# Substitutions in a minibinder against a Thiothrix PIN domain

The target is a PIN domain-containing protein from Thiothrix.

Target sequence: MRNVLLDANLLIGVFDTHDSKAETYFERLLAEEANLAITPLIRYEVLCGIKWHKQDDYQFINEQLATFGLFQITSEVAELAENLFRFSQYKNIKIPDKKKYKFDIFHFAAAKYYALEIETFDGDFEQLERLYADYRQEVTA

Starting binder: MSKEEQVQALIEAYAGLANKAIERGMAIFVRMIRHLFSVQAELLGASQADRDEFERLVERYEREAAQ

In silico complex, binder last:
């Protein structure tokens, strides 16, 4: 059984914008019988864009999200994210775009800490995977 | 709470969530809820009768929404 950490852009595409590519991807995950996982930061990214007056939409999406596995951003997850960032600076490795509202390094760290699969709908974790491999080699050597 | 009580609570909660999705015409969420119910029901060791009860509720809600 796959345990998949869901991309916020995928969930927004399914829940809010009804994007056909996002819906097709989500239906594939359901057909594969994947366990669906989120973190409080992914939840924040999905829900924070719902306008204040749309209380019914917020309640509906919130209740649907409550059926997913919720994996906390613990101190241990934060420490891994911190170490990956610090290691990237030490090695002069560029990490993916750190736009003001993006938490990609935390999502990646949570996936590694909890041993979740991370699939991006339109993200780019390849550089983080390479960084992680180098980091693991350094700290286990 | 007993295993049977946990299964009944699961049926009620997930059928209710499915009904909200049905009322909004969002078939993808109904499929999602059926899937997630099946996973949780398996973990709890729910009987086929309990699974059939859940499905009857969802099907009833679908019929009511189509009227």
């Amino acid at each position: 059984m796959r345990n998949v950490l869901l991309d916020a852009n995928l969930l927004i595409g399914v829940f809010d914008t009804h994007d056909s590519k996002a819906e097709t991807y989500f239906e594939r995950l359901l057909a594969e019988e994947a366990n669906l996982a989120i973190t409080p930061l992914i939840r924040y990214e999905v829900l924070c864009g719902i306008k204040w007056h749309k209380q019914d939409d917020y309640q509906f999406i919130n209740e649907q999200l409550a059926t997913f596995g919720l994996f906390q951003i613990t101190s241990e997850v934060a420490e891994l994210a911190e170490n990956l960032f610090r290691f990237s600076q030490y090695k002069n490795i560029k990490i993916p775009d750190k736009k003001k509202y993006k938490f990609d390094i935390f999502h990646f760290a949570a996936a590694k800490y909890y041993a979740l699969e991370i699939e991006t709908f339109d993200g780019d974790f390849e550089q983080l995977e390479r960084l992680y491999a180098d980091y693991r080699q350094e700290v286990t050597a | 709470m007993s295993k049977e009580e946990q299964v009944q609570a699961l049926i009620e909660a997930y059928a209710g969530l499915a009904n909200k999705a049905i009322e909004r015409g969002m078939a993808i969420f109904v499929r999602m809820i059926r899937h997630l119910f099946s996973v949780q029901a398996e973990l709890l060791g729910a009987s086929q009768a309990d699974r059939d009860e859940f499905e009857r509720l969802v099907e009833r809600y679908e019929r009511e929404a189509a009227q």

All structures and binding effects here are computational predictions, not laboratory measurements.

## Trial 1

What is the binding outcome of K20Q, I28L and M32V together?

A large predicted reduction, so the starting design stays the baseline. In that design, binder Lys20 forms a salt bridge with target Glu63, Ile28 lies against target Glu23, Phe26 and Glu27, and Met32 reaches target Phe26, Gln64 and Phe68. The variant has no reliable bound structure. Lost charge or altered packing could be responsible, but the substitutions cannot be separated.

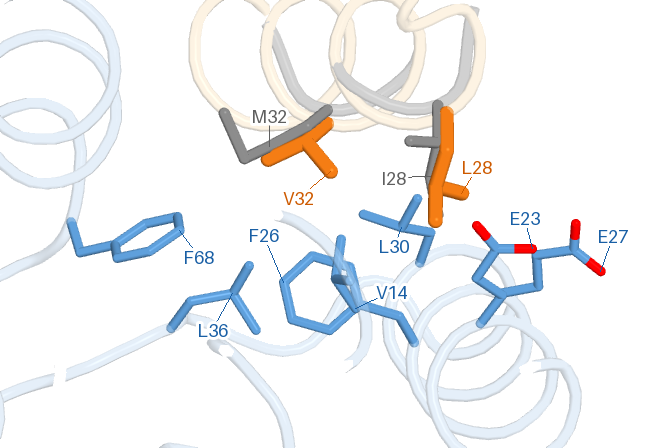
M32V and I28L near target Phe26, Glu27 and Phe68, with old side chains gray, new ones orange and target residues blue. Only one of the repeated predictions is pictured each time, with dashes for its possible hydrogen bonds; the discussion ignores those that don't recur across predictions.

## Trial 2

Is R31E an upgrade over the baseline?

No, it is predicted to be a severe downgrade and is dropped. Arg31, on the binder's second helix, forms a salt bridge with target Glu27. With glutamate there, the complex cannot be placed with confidence, plausibly because the two negative charges repel.

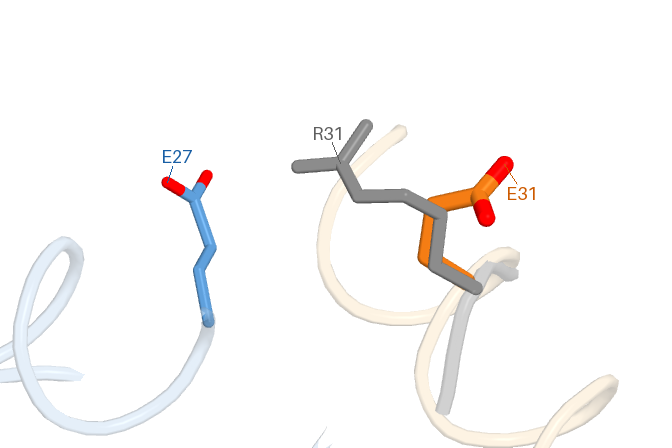
R31E beside target Glu27.

## Trial 3

Does A21L tend to improve or spoil binding?

It tends to spoil predicted binding, and alanine stays. Ala21, on the binder's first helix, rests against target Phe60. Leucine yields no dependable binding arrangement, which suggests too little room for a larger side chain.

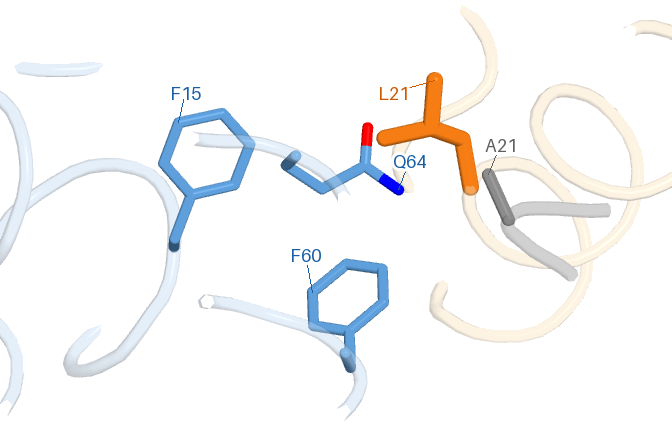
A21L with target Phe15, Phe60 and Gln64.

## Trial 4

Is M26R affinity-enhancing, affinity-reducing or neutral?

Strongly affinity-enhancing in the prediction, and it becomes the baseline. Met26, in the loop between the binder's helices, leans on target Phe60. Arginine instead hydrogen bonds to the backbone of target Val14 and lies against His18. Its long chain and polar tip probably anchor the loop in a way methionine cannot.

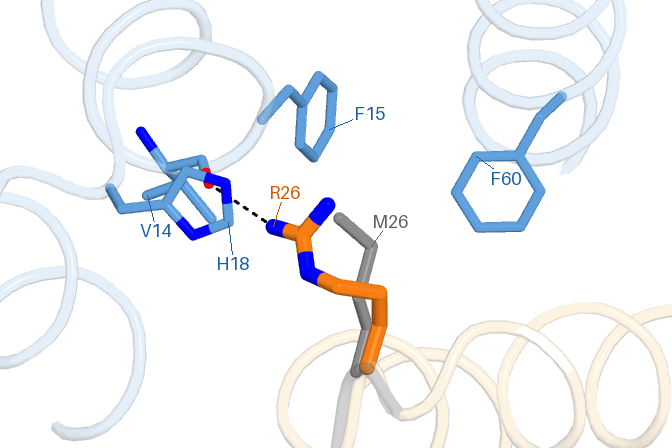
M26R with target Val14, Phe15, His18 and Phe60.

## Trial 5

What is the expected effect of L36M?

It is expected to enhance binding and joins M26R in the baseline. On the second helix, Met36 touches the same target residues as the leucine it replaces: Leu36, Thr67 and Phe68. Binder His35 also trades target Glu33 for target Leu36. The flexible, unbranched methionine may simply fit this largely hydrophobic patch better.

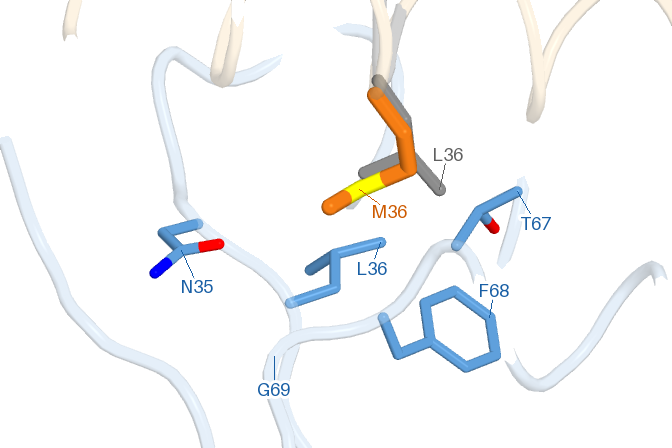
L36M among target Leu36, Thr67 and Phe68.

## Trial 6

Could R24E, I28M and F29L together boost affinity?

No, they are predicted to reduce it sharply, and none is kept. Binder Arg24 pairs with target Asp57 and hydrogen bonds to the Asp56 backbone, while Ile28 and Phe29 cover a surface including target Phe15, Phe26 and Phe60. No credible complex emerges for the variant. Glutamate facing Asp57 is a reasonable suspect, though it is not tested alone.

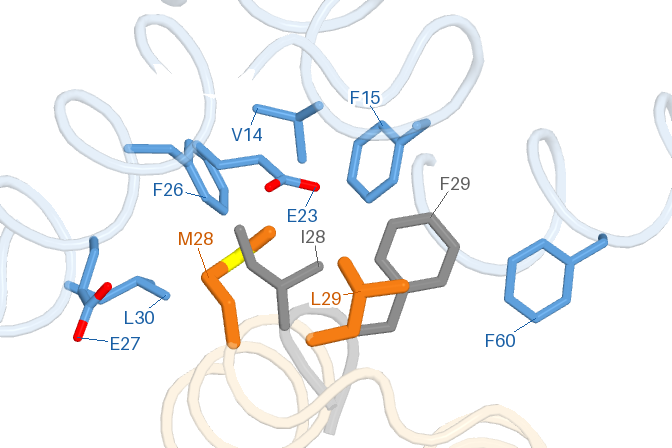
I28M and F29L near target Phe15, Phe26 and Phe60.

## Trial 7

How does V39I affect binding?

No meaningful shift is predicted, so the baseline stands. Either side chain, on the binder's second helix, touches target Met1 and Asn35. The extra carbon finds no new partner, and small contact changes at binder Ile28 and His35 have no apparent net effect.

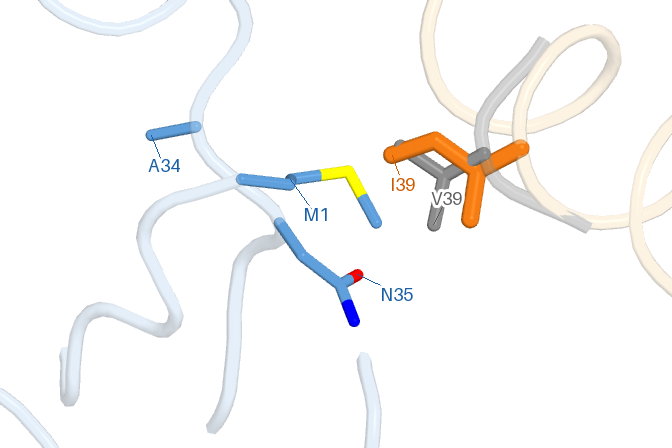
V39I beside target Met1 and Asn35.

## Trial 8

Does F29V improve on the baseline?

No, it is a predicted sideways move and is not adopted here. Binder Phe29 contacts target Phe15, Phe60 and Gln64, and valine gives up only Phe60 among them. The aromatic ring appears dispensable, perhaps because the binder's first helix already covers Phe60.

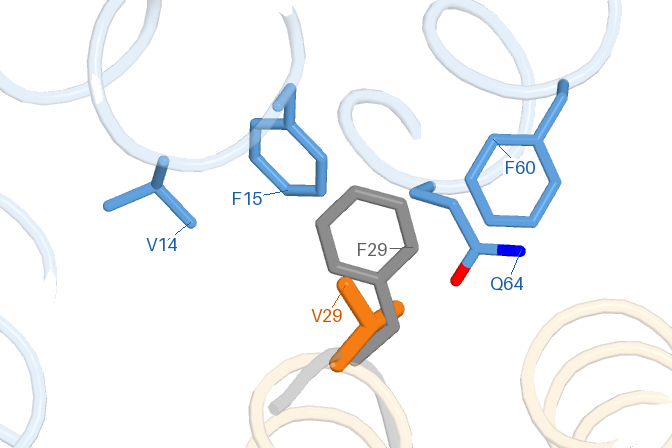
F29V with target Phe15, Phe60 and Gln64.

## Trial 9

Do K20H, I33A and V39R together help or harm binding?

They are predicted to harm it greatly and are discarded. Binder His20 has a hydrogen bond to target Glu63 in place of a salt bridge, and Ala33 loses isoleucine's contact with target Thr67. Arg39 hydrogen bonds to target Asn35 but leaves Met1. The new hydrogen bonds seem not to repay the lost charge pairing and packing, though no single substitution can be blamed.

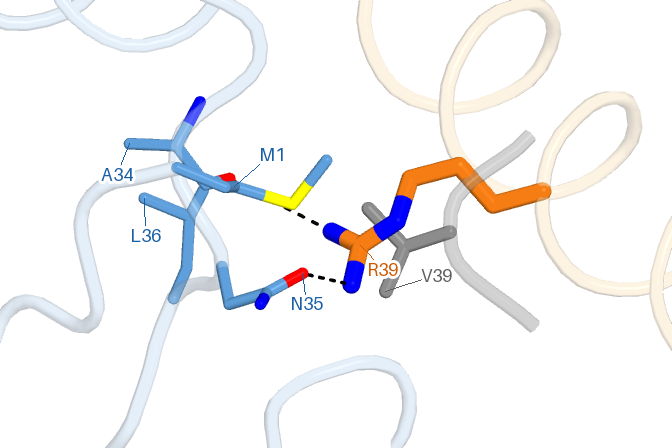
V39R near target Met1, Ala34 and Asn35.

## Trial 10

How should M36F be classified for affinity?

As strongly affinity-reducing in the model, so methionine stays. Binder Phe36 still meets target Leu36, Thr67 and Phe68, but contacts shift elsewhere: Ile28 loses target Val14, Phe29 loses Gln64 and Met32 loses Phe15. Despite a few gains, the rigid ring may be too bulky for the helix to sit as before.

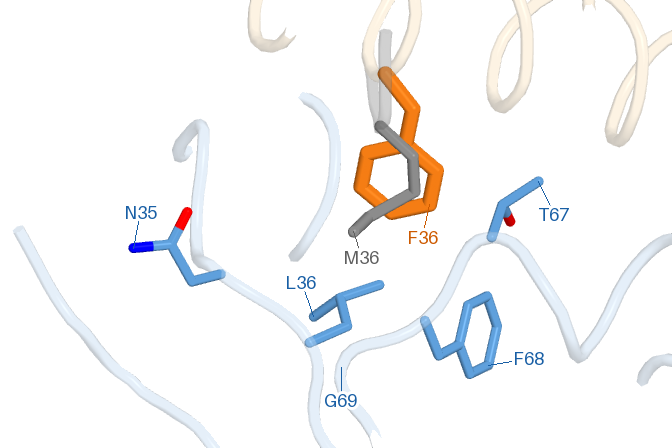
M36F among target Leu36, Thr67 and Phe68.

## Trial 11

What should be expected from F29V, I33Q and V39I together?

They are expected to enhance binding, and all three enter the baseline. Binder Ile33 only rests against target Thr67, whereas glutamine keeps that contact and hydrogen bonds to Thr67 and to Gln64, including its backbone. Val29 and Ile39 touch what they do in their separate trials. Since each is neutral alone, the glutamine's amide is the likeliest source of the gain, although a joint effect remains possible.

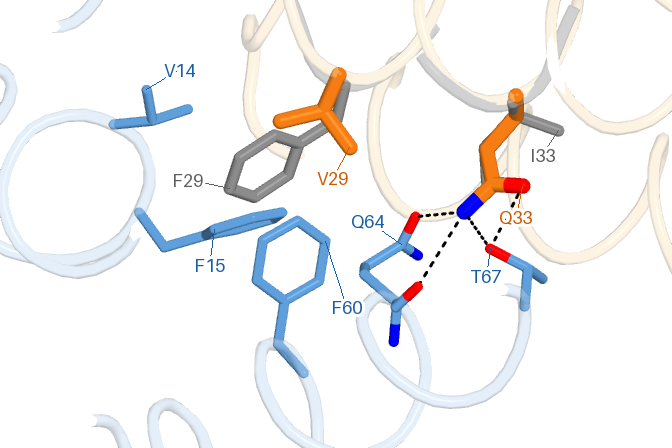
F29V and I33Q with target Phe15, Gln64 and Thr67.

## Trial 12

Could Y14F, R24I and I28L together strengthen binding?

No, predicted binding weakens, and the baseline holds. Binder Phe14 keeps tyrosine's contact with target Thr67. Ile24 still touches target Phe60 but lacks arginine's links to Asp56 and Asp57, and Leu28 no longer reaches target Val14. Binder Arg26 also loses a hydrogen bond to target His18 and a salt bridge to Glu23, both present in the baseline. These polar losses may explain the decline.

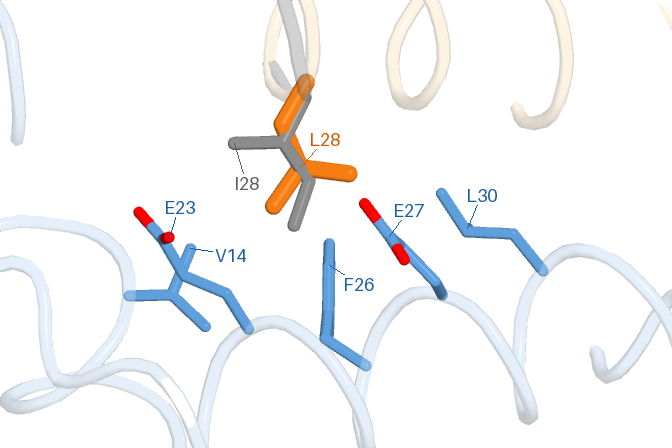
I28L with target Val14, Glu23, Phe26 and Glu27.

## Trial 13

What happens to binding with R26L, R31A and M32N?

A large reduction is predicted, and the set is dropped. It removes binder Arg26's polar anchor and Arg31's salt bridge to target Glu27. It also puts a short polar residue where Met32 meets target Phe15, Phe26 and Phe68. The variant's placement is too uncertain to read, and any of these changes could contribute.

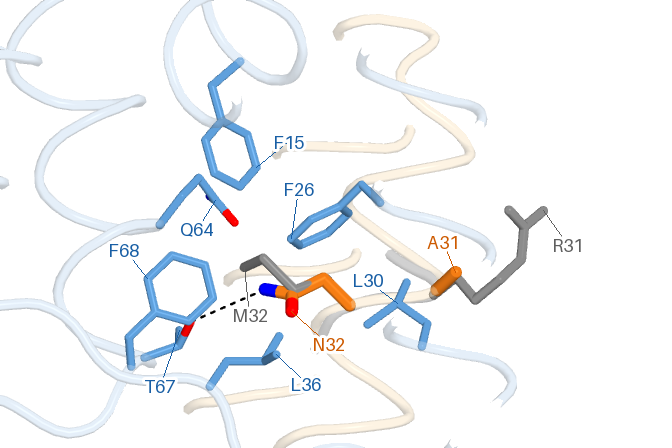
M32N and R31A near target Phe26, Leu30 and Phe68.

## Trial 14

Is R31K a step up from the baseline?

No, it is predicted to be a sideways move, and arginine stays. Binder Lys31 preserves both the salt bridge with target Glu27 and the contact with Leu30, as suits another long, positive side chain.

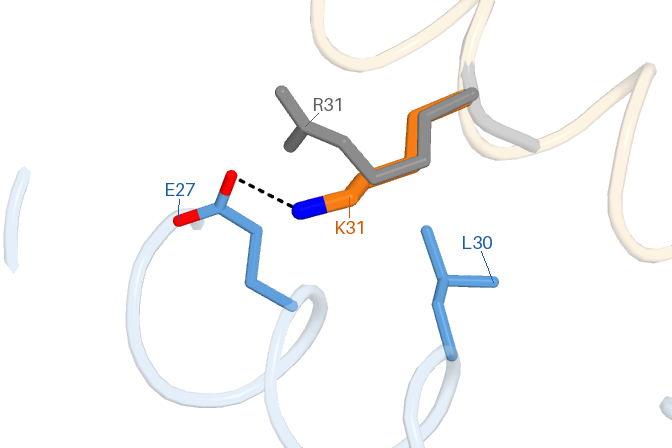
R31K beside target Glu27 and Leu30.

## Trial 15

Do Y14A, H35I and M36V together improve or spoil binding?

They seem to do neither in the prediction and are not kept. Binder Ala14 loses target Thr67, Ile35 loses histidine's hydrogen bond to the target's Ala34 backbone, and Val36 retains only Thr67. Meanwhile binder Met32 picks up target Leu30 and Thr67. That repacking may compensate, but the contacts do not fully explain the tolerance.

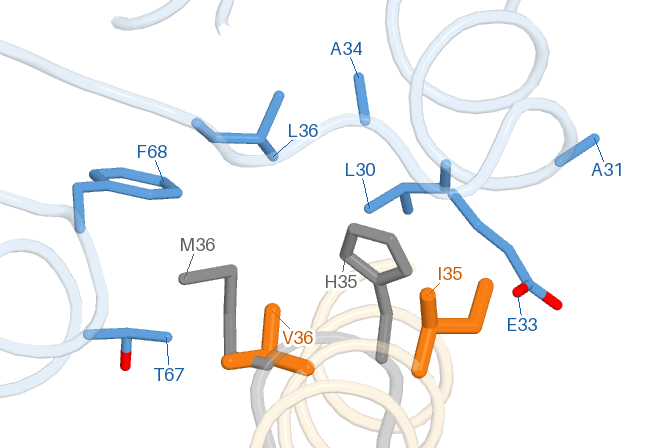
H35I and M36V near target Leu30, Ala34, Thr67 and Phe68.

## Trial 16

Is R31Y enhancing, reducing or neutral for affinity?

Neutral by prediction, leaving the baseline unchanged. Binder Tyr31 gives up the salt bridge with target Glu27, keeps Leu30 and hydrogen bonds to the backbone of target Ala31. A positive charge thus seems optional, which supports repulsion as the trouble with R31E.

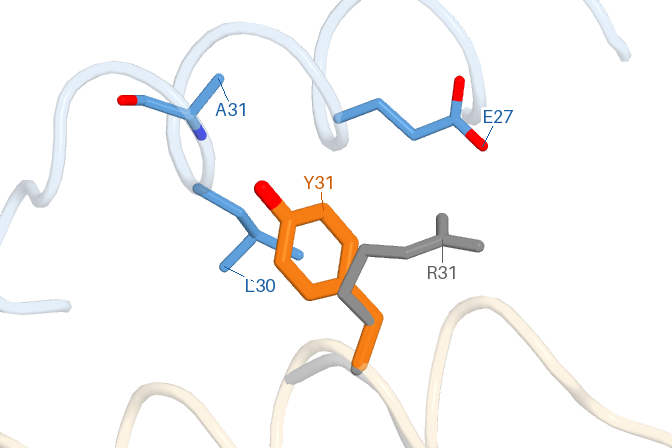
R31Y with target Glu27, Leu30 and Ala31.

## Trial 17

What effect is Y14F expected to have alone?

No appreciable effect on predicted binding, so tyrosine stays. Either ring on the binder's first helix lies against target Thr67, and the hydroxyl appears unnecessary. This points to R24I, I28L or both as the cause of the decline in trial 12.

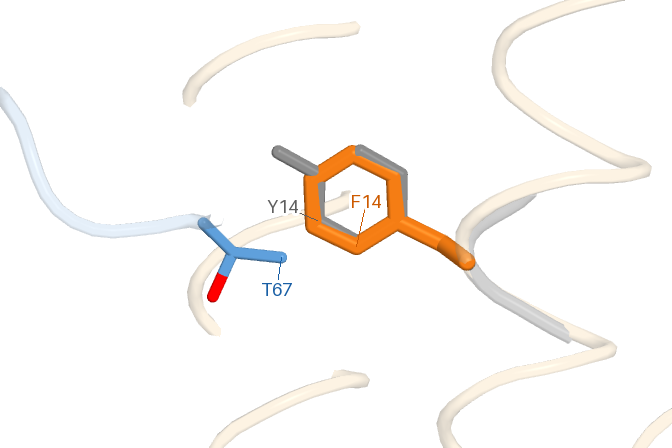
Y14F beside target Thr67.

## Trial 18

Could K20R raise affinity?

No, predicted binding stays level, and lysine is retained. Binder Arg20 keeps the salt bridge with target Glu63 and lies against that residue instead of Phe60. Either positive side chain seems to serve.

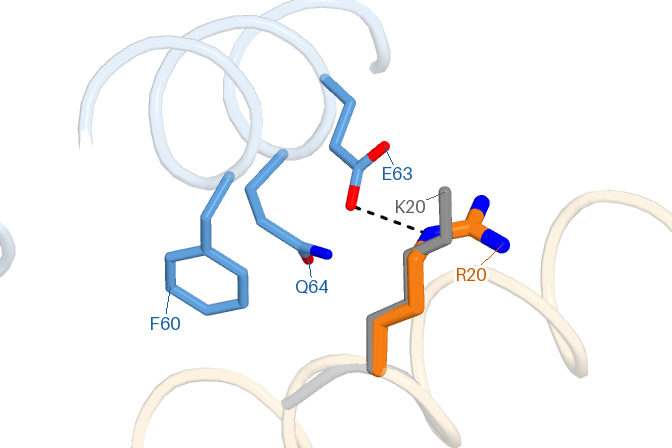
K20R with target Phe60, Glu63 and Gln64.

## What this target wants from a binder

The best design comes from trial 11. It carries M26R, F29V, I33Q, L36M and V39I, and is predicted to bind far better than the start, with a confidently modelled interface.

Final binder: MSKEEQVQALIEAYAGLANKAIERGRAIVVRMQRHMFSIQAELLGASQADRDEFERLVERYEREAAQ

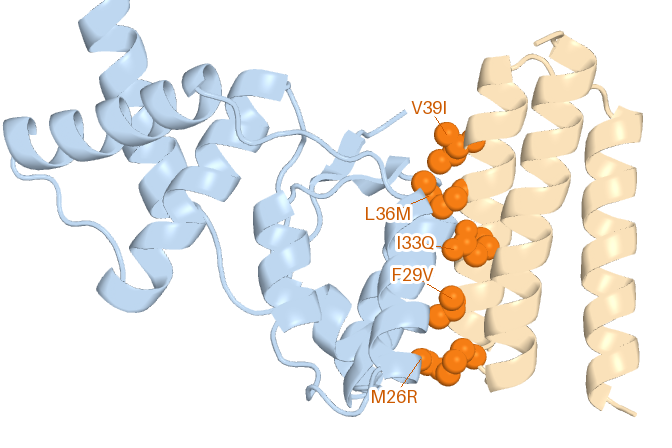
The final complex, with the target pale blue, the binder pale orange and side chains that differ from the start as orange spheres.

The predictions favor a hydrophobic center bordered by polar anchors. Arginine at binder position 26, reaching target Val14, His18 and Glu23, gives the clearest gain. Methionine at 36 suits the patch around target Phe68, and glutamine at 33 probably helps by bonding to target Gln64 and Thr67.

They also favor a small residue at 21 against target Phe60 and lysine or arginine at 20 for target Glu63. Position 31 accepts arginine, lysine or tyrosine. Arg24, facing target Asp57, and the hydrophobic Ile28 and Met32, against target Phe26, look worth keeping, although they are only changed in combinations. Positions 14, 29 and 39 tolerate some hydrophobic alternatives.

The predictions argue against a negative charge facing target Glu27, and probably Asp57, against leucine at binder position 21, and against a bulky phenylalanine at 36.